The surface that the binder covered on this bacterial CheW-like domain-containing protein was made mostly of strands, with a patch of nonpolar side chains bordered by charged ones. The binder, an 89-residue minibinder, lay against it with its first helix, the following loop and its first strand.

Target sequence: MAETKFVIFKIDSERYGLPINRVERILENQNPTRIPRTPKLVMGVFELRGETLAAVDLRARLDFEPDSAPGNYIVINGSFGRAALRVDGVDGIESFADAEIDESPAMLKSSDDAFFNAIGRKNDRLTVLLDADYLLPEAVAKSVQKVSKVAA

Starting binder sequence: EEEEIVNEDADSDDAWYYLFLFAQDIIDDAMDNGGDPTYKLKFIVTGDYELTADVEPPNGDTETWVVTLREYDKETGEVTVDWELVYPR

The predicted pose of the binder on its target:
């Protein structure tokens, strides 16, 4: 059966998915080092195996209220390189068959505001399936590239 | 029938999640013990409870690994995986 697998995560009680081939790692919570004069979505940086990686506040990206509870980081790759997305928690990996995916053109926005391209429907629940390439606003993506691996 | 335990749990998304986490750990451990400690990972699904990983070191050719779930005991959460470096050989 041809199915697409997604890493499923939560912010508050809302379910989100990222294609497994865009997820490099799932990390436990850690405290990034703050970097002055970066976009508000950039929480700071930390090291992953010798490279500097920007931490991005996905709660704020998706217009949720701040929450200090511990969570996870999901390291994604995209046109911007790599970023660690701070989320409330990772629930697992789920499959959606083509019939369970509802692609809606009305949900598409400009590249700065387009962060998802489908809704997964399974077990009477909706999961917002995100597009890793559009998840970060352009200014944030540029900052992620700059603060990651910037040599003095 | 121990290998068939995976089939009874084939619909379990927990097994896929633990396979993903263990693949990450296995590759990290191998790289720490003789590989390039700096690398990037990209996973794709290539079979039933099977992940293929492209391991991209900064100054070398991409390695391709296949990681397959052998056993998953849902009562204990224990996972056993097989792995193989398939490129370069």
């Amino acid at each position: 059966m041809a199915e697409t697998k997604f890493v499923i995560f939560k912010i508050d009680s809302e379910r989100y998915g990222l294609p497994i081939n865009r997820v490099e790692r799932i990390l436990e919570n850690q405290n990034p080092t703050r970097i002055p004069r970066t976009p508000k979505l950039v929480m700071g940086v930390f090291e992953l195996r010798g490279e500097t990686l920007a931490a991005v506040d996905l709660r704020a990206r998706l217009d949720f209220e701040p929450d200090s509870a511990p969570g996870n980081y999901i390291v994604i790759n995209g046109s911007f390189g790599r970023a660690a997305l701070r989320v409330d928690g990772v629930d697992g990996i789920e499959s959606f068959a083509d019939a369970e995916i509802d692609e809606s053109p009305a949900m598409l926005k400009s590249s700065d505001d387009a962060f998802f391209n489908a809704i997964g429907r399974k077990n009477d629940r909706l999961t917002v399936l995100l597009d890793a390439d559009y998840l970060l606003p352009e200014a944030v993506a540029k900052s992620v590239q700059k603060v990651s691996k910037v040599a003095a | 029938e121990e290998e068939e335990i995976v089939n009874e749990d084939a619909d379990s998304d927990d097994a896929w999640y633990y396979l993903f986490l263990f693949a990450q750990d296995i590759i990290d451990d191998a790289m720490d013990n003789g590989g390039d400690p700096t690398y990037k990972l990209k996973f794709i699904v290539t079979g039933d409870y099977e992940l293929t990983a492209d391991v991209e070191p900064p100054n070398g050719d991409t390695e391709t690994w296949v990681v397959t779930l052998r056993e998953y005991d849902k009562e204990t959460g224990e996972v056993t995986v097989d792995w193989e470096l398939v490129y370069p050989r």

The structures and effects described here were computed with a structural model and are plausible but untested. Each round changed the working design, the best binder up to that point. Residues belong to the binder unless marked as the target's.

## Round 1

F43H, I44Y and L51F altered the first two strands. F43 had grazed target I20, N21, V23 and E24, L51 had brushed target I20, and I44 had no stable contact. Predicted affinity decreased, and the changes were dropped. H43 kept the same light contacts, while Y44 and F51 made no lasting ones, leaving the decrease largely unexplained.

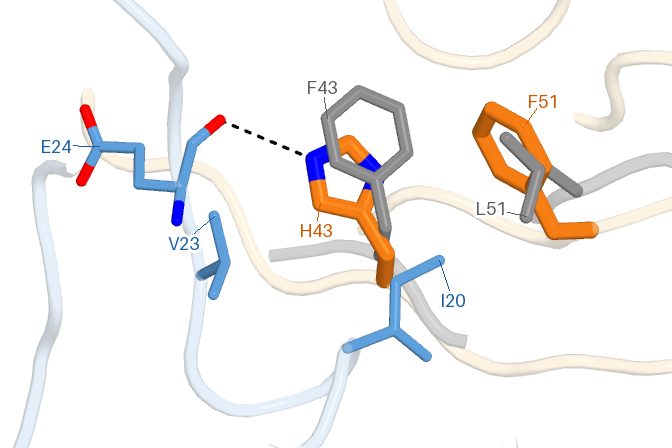
F43H and L51F near target I20, V23 and E24, with old side chains gray, new ones orange and target residues blue. The close-ups each come from a single predicted structure, whose polar contacts are dashed; the description keeps to bonds found in a majority of the models.

## Round 2

L51F returned with the helix changes F20Y and Q24A. F20 had rested on target I20, V23, I26 and I93, while Q24 had packed against target R25 and hydrogen-bonded to the target I26 backbone. Predicted affinity fell sharply, and the binder could not be placed reliably. A hydroxyl in a nonpolar patch or the missing hydrogen bond could each have been costly.

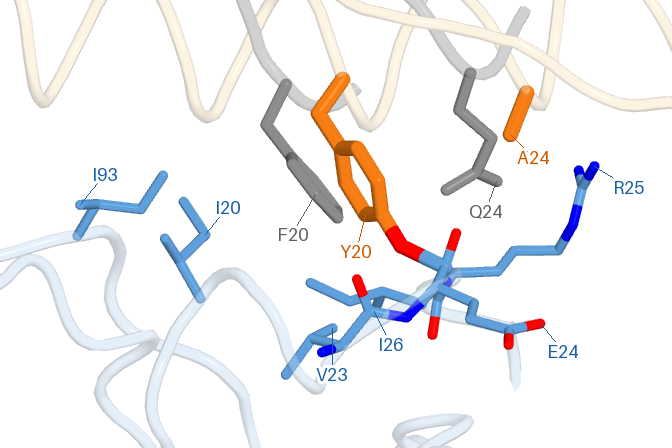
F20Y and Q24A with target I20, V23, R25, I26 and I93.

## Round 3

D11L and Y17A both lay in the helix. D11 had no persistent contact, whereas Y17 had covered target I26, V90 and G92. A large decrease in predicted affinity followed, with no dependable binding arrangement. Losing the ring probably contributed, though its effect was not isolated.

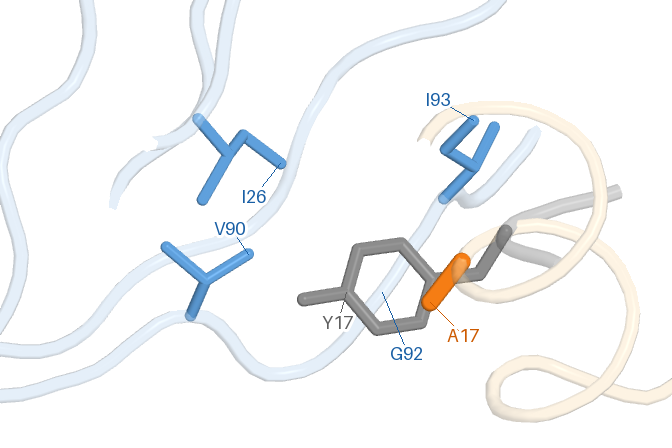
Y17A with target I26, V90, G92 and I93.

## Round 4

Y17E replaced the same ring, alongside K40I and K42V in the first strand. K40 had leaned on target R82, and K42 had skimmed target N21. Predicted affinity decreased steeply, and the placement was again uncertain. A carboxylate would be expected to suit the nonpolar surface beneath position 17 poorly.

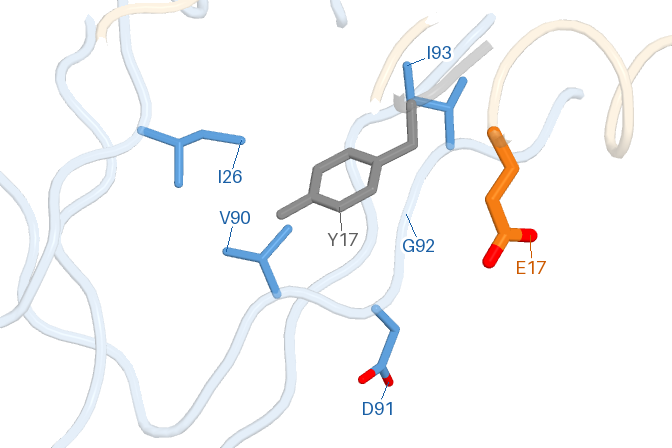
Y17E with target I26, V90, G92 and I93.

## Round 5

This round combined D13N, P37R and K40R. D13 had packed against target I93 and E94, close to the latter's negative charge. The backbone of loop residue P37 had hydrogen-bonded to target R49, and K40 had touched target R82.

Predicted affinity increased, and all three changes entered the working design. N13 kept the packing and hydrogen-bonded to target E94, plausibly turning repulsion into attraction. R37 retained the backbone bond, and R40 formed a salt bridge with target E51 despite staying near target R82. Y39 also gained a hydrogen bond to target R49, and L41 packed against target R25. No single change could be credited.

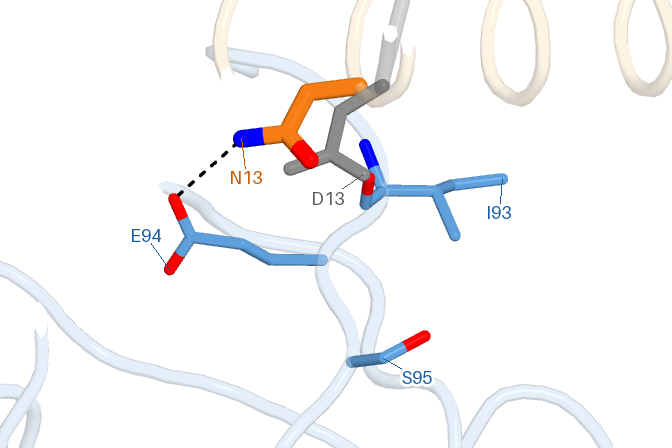
D13N with target I93, E94 and S95.

## Round 6

E2N changed a residue with no regular contact, and F20L replaced the ring lying across target I20, V23, R25, I26 and I93. Predicted affinity dropped substantially. L20 reached only target I26 and I93, Y39 lost its hydrogen bonds to target R25 and R49, and L41 stopped packing on target R25. Leucine was probably too small to span the patch.

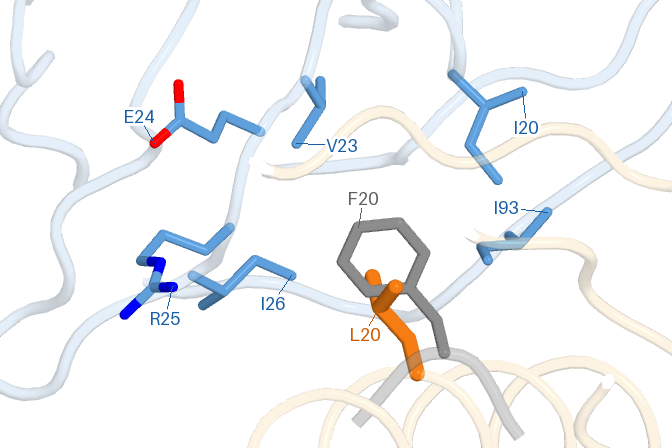
F20L with target I20, V23, R25, I26 and I93.

## Round 7

G34R and Y39K flanked the loop. G34 had no stable contact, while Y39 had hydrogen-bonded to target R25 and R49 and packed on the latter. Predicted affinity rose, and both changes were carried forward.

K39 lay against target E51, which T38 no longer packed on, and R34 made no lasting contact. R37 gained a salt bridge with target E51 and a hydrogen bond to the target R49 backbone. Positive charge gathered around the glutamate may have outweighed the lost tyrosine bonds.

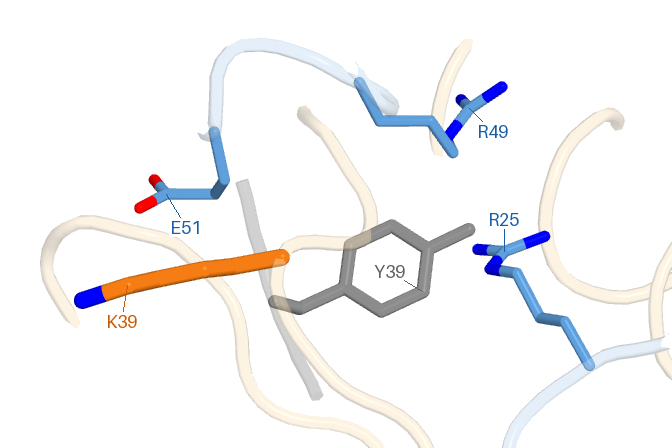
Y39K with target R25, R49 and E51.

## Round 8

D14N altered a helix residue that had grazed target D91, and L41I one that had packed on target E24 and R25. The result was a decrease in predicted affinity. N14 had no steady contact, I41 only brushed its neighbours, and R37 lost both newly gained interactions. Branching nearer the backbone may have shifted the strand and loop in this variant.

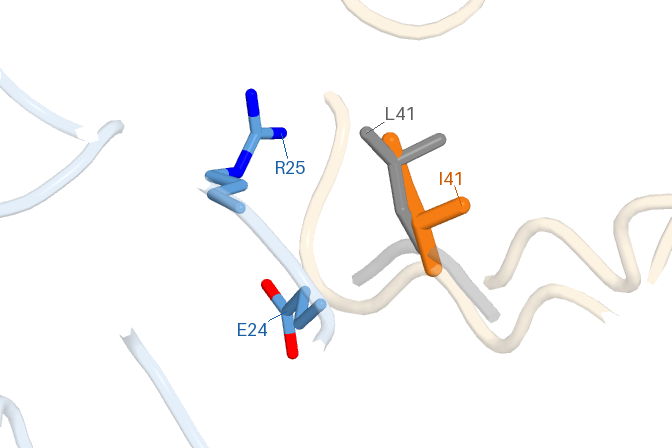
L41I with target E24 and R25.

## Round 9

Y17A was tried with A30E and K42T. Y17 had covered target I26, V90 and G92, K42 had skimmed target N21, and A30 had no regular partner. Predicted affinity went down. A17 reached only target G92, while the other positions behaved as before, pointing to lost ring packing.

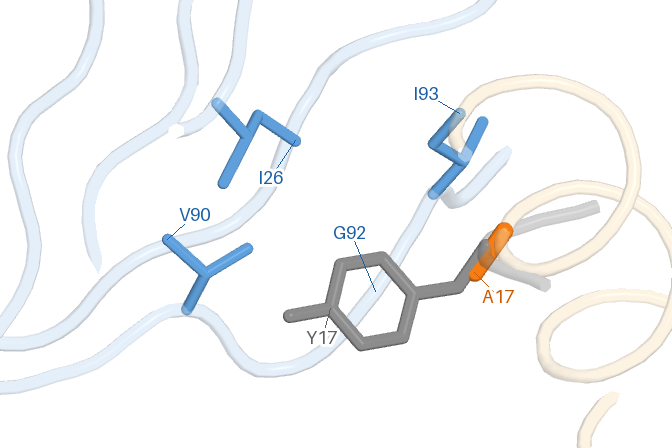
Y17A with target I26, V90, G92 and I93.

## Round 10

D14N and L41I, beside target D91 and target E24 and R25 respectively, were joined by V67M at a third-strand site without stable contact. Predicted affinity again decreased. I41 sat loosely, R37 lost the same interactions as in round 8, and L21 no longer packed on target I26. M67 added no contact to compensate.

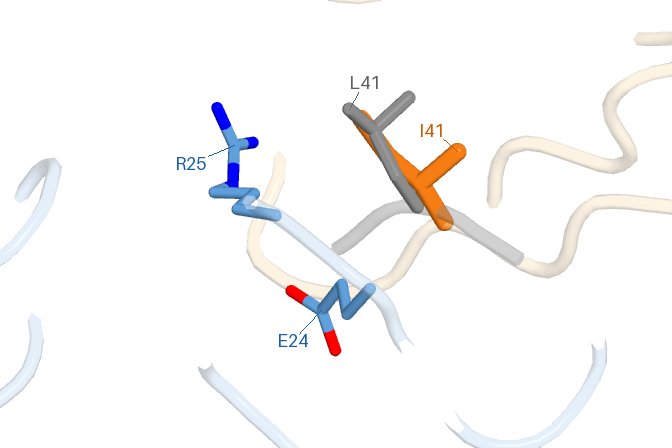
L41I with target E24 and R25.

## Round 11

D11L, Y17L and F43H changed, in turn, a residue without steady contact, the ring on target I26, V90 and G92, and the ring grazing target I20, N21, V23 and E24. Predicted affinity decreased greatly. L17 lost target I26, and R40 took over the salt bridge to target E51 from R37. New hydrogen bonds, from H43 to the target E24 backbone and between the backbones of N13 and target I93, apparently could not compensate. The contacts did not explain why this fared worse than round 9.

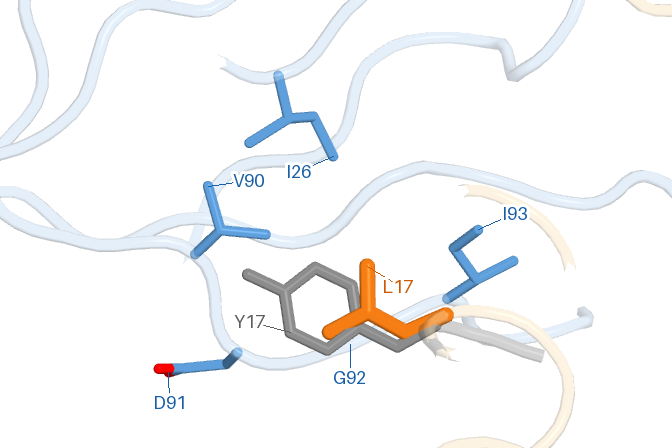
Y17L with target I26, V90, G92 and I93.

## Round 12

Y17R was paired with D28I. Y17 had lain on target I26, V90 and G92, and helix residue D28 had formed salt bridges with target R25 and R49. Predicted affinity fell heavily, and no trustworthy complex emerged. Placing charge on a nonpolar surface while removing it from beside the arginines likely mismatched both sites.

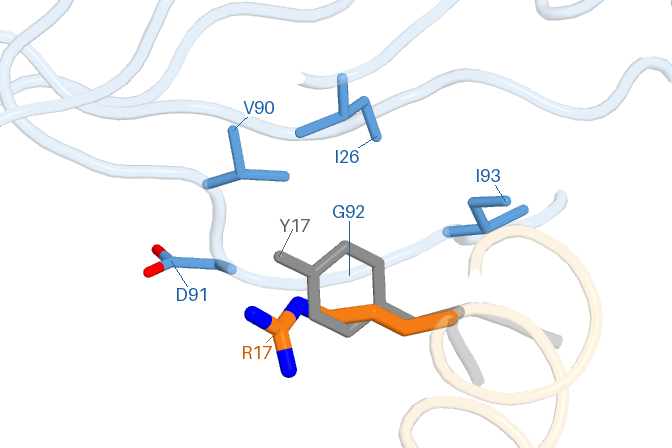
Y17R with target I26, V90 and G92, the variant laid onto the earlier design's pose.

## Round 13

D28L replaced the aspartate bridging target R25 and R49, and F43W enlarged the ring lightly touching target I20, N21, V23 and E24. Predicted affinity declined. L28 packed on both arginines and made a backbone hydrogen bond to target R49, while W43 bonded to the target E24 backbone. However, R37 and K39 lost target E51, and the new contacts seemingly could not replace the missing charge pairs.

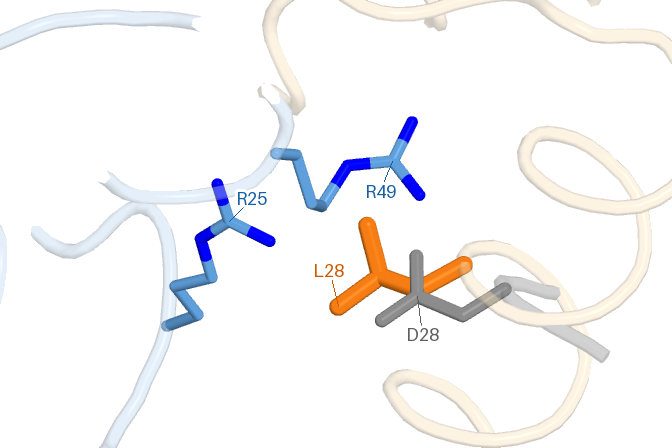
D28L with target R25 and R49.

## Round 14

K39E, L41I and F43Q ran along the first strand. K39 had touched target E51, L41 had packed on target E24 and R25, and F43 had made only glancing contacts. The decrease in predicted affinity was large. E39 formed salt bridges with target R25 and R49, but R37 lost target E51, I41 packed only on target R25, and Q43 remained marginal. Attractive new pairs may have come at the expense of the existing arrangement.

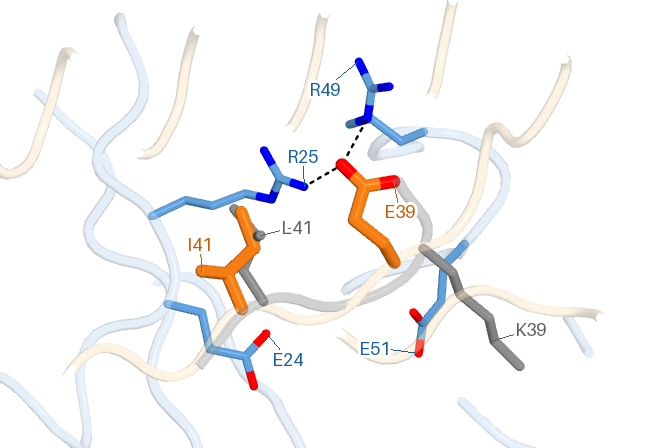
K39E and L41I with target E24, R25, R49 and E51.

## Round 15

L41I, at the site on target E24 and R25, came with D11L and the loop change P57L, both at sites without lasting contact. Predicted affinity was essentially unchanged, and the working design stayed. The I41 backbone hydrogen-bonded to target E24 and N77, and D9 paired with target K122. R37 lost target E51 and bonded to the backbone of target G50 instead of R49. Gains and losses perhaps cancelled, so isoleucine was not always costly.

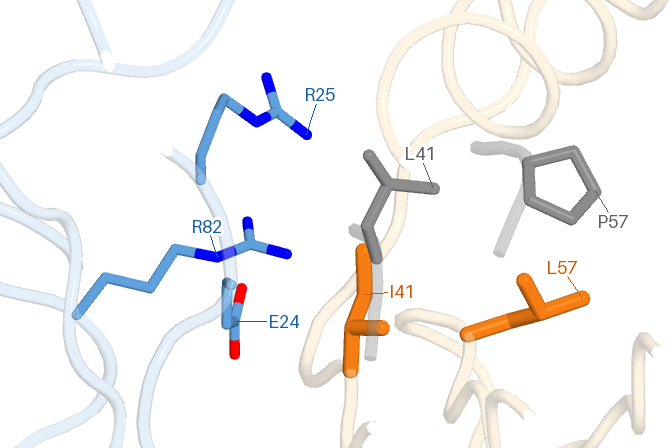
L41I and P57L with target E24, R25 and R82.

## Round 16

D9N, W16F and Y17F all lay in the helix. D9 had brushed target N123, W16 had rested on target K5 and I93, and Y17 on target I26, V90 and G92. Predicted affinity held about level, and the changes were not adopted. Both phenylalanines kept the old packing, with F16 adding target I20 and F17 adding target I93, while N13 gained hydrogen bonds to target K5 and S95. The rings seemed to matter more than their polar groups.

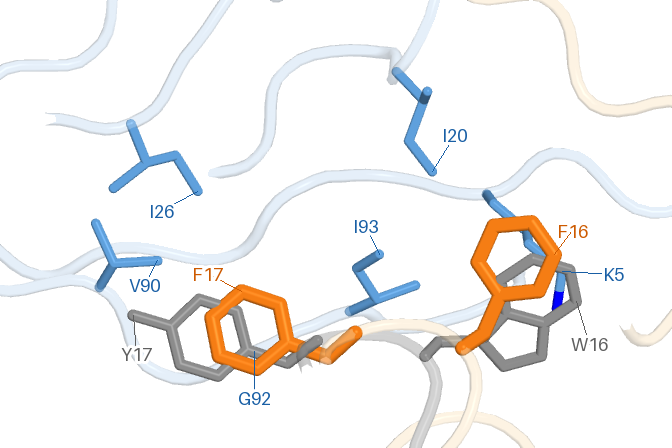
Y17F and W16F with target K5, I20, I26, V90, G92 and I93.

## Round 17

D28R reversed the charge facing target R25 and R49, together with R40N and L41I. R40 had paired with target E24 and leaned on target R82, and L41 had packed on target E24 and R25. Predicted affinity decreased markedly. R28 found target E24 but sat near the like charge of target R82, N40 and I41 made only faint contacts, and R37 and K39 lost target E51. Disrupted charge pairing was the likely cause.

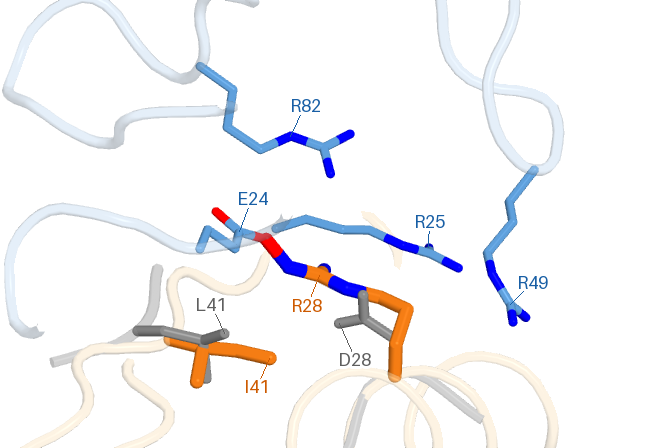
D28R and L41I with target E24, R25, R49 and R82, the old binder laid onto the new pose.

## Round 18

Y17A and K42T replaced the ring on target I26, V90 and G92 and the lysine skimming target N21. Predicted affinity decreased, much as in round 9, so A30E had not been needed for that loss. A17 again touched only target G92 while T42 still skimmed target N21, implicating the missing ring.

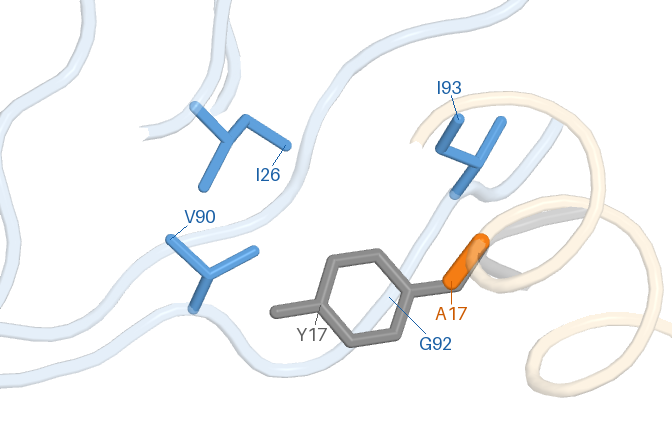
Y17A with target I26, V90, G92 and I93.

## The final design and the target's preferences

The best design came from round 7 and carried D13N, G34R, P37R, Y39K and K40R. Its predicted affinity was far above that of the start, and its interface was modelled with confidence.

Final binder sequence: EEEEIVNEDADSNDAWYYLFLFAQDIIDDAMDNRGDRTKRLKFIVTGDYELTADVEPPNGDTETWVVTLREYDKETGEVTVDWELVYPR

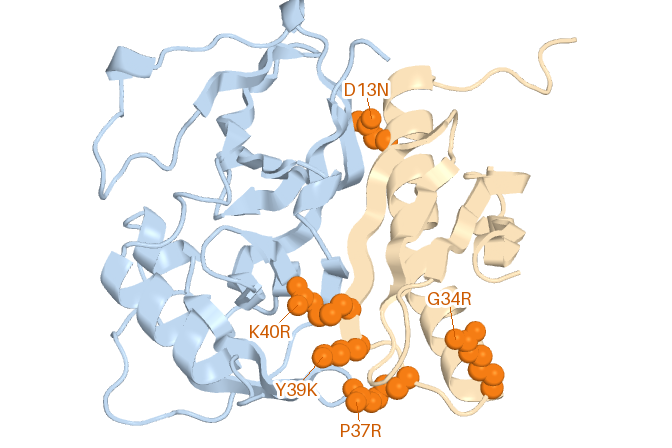
The whole final complex, with the target pale blue, the binder pale orange and side chains that differ from the start as orange spheres.

The predictions favored aromatic rings at binder positions 16, 17 and 20, covering target K5, I20, V23, I26, V90, G92 and I93. Phenylalanine was tolerated at 16 and 17, and appeared preferable to leucine or tyrosine at 20. Beside these rings, Q24 supplied a hydrogen bond to the target I26 backbone.

Around that core, the predictions favored neutral, polar N13 by target E94, acidic D28 facing target R25 and R49, and basic residues at 37, 39 and 40 near target E51 and E24. D32 also paired with target R49 but was never varied. Since changes came in groups, these preferences remained inferences. On the same evidence, the things to avoid were small, aliphatic or charged side chains at 17, loss of the acid at 28, and an acid at 39, while isoleucine at 41 never came with a predicted gain over leucine.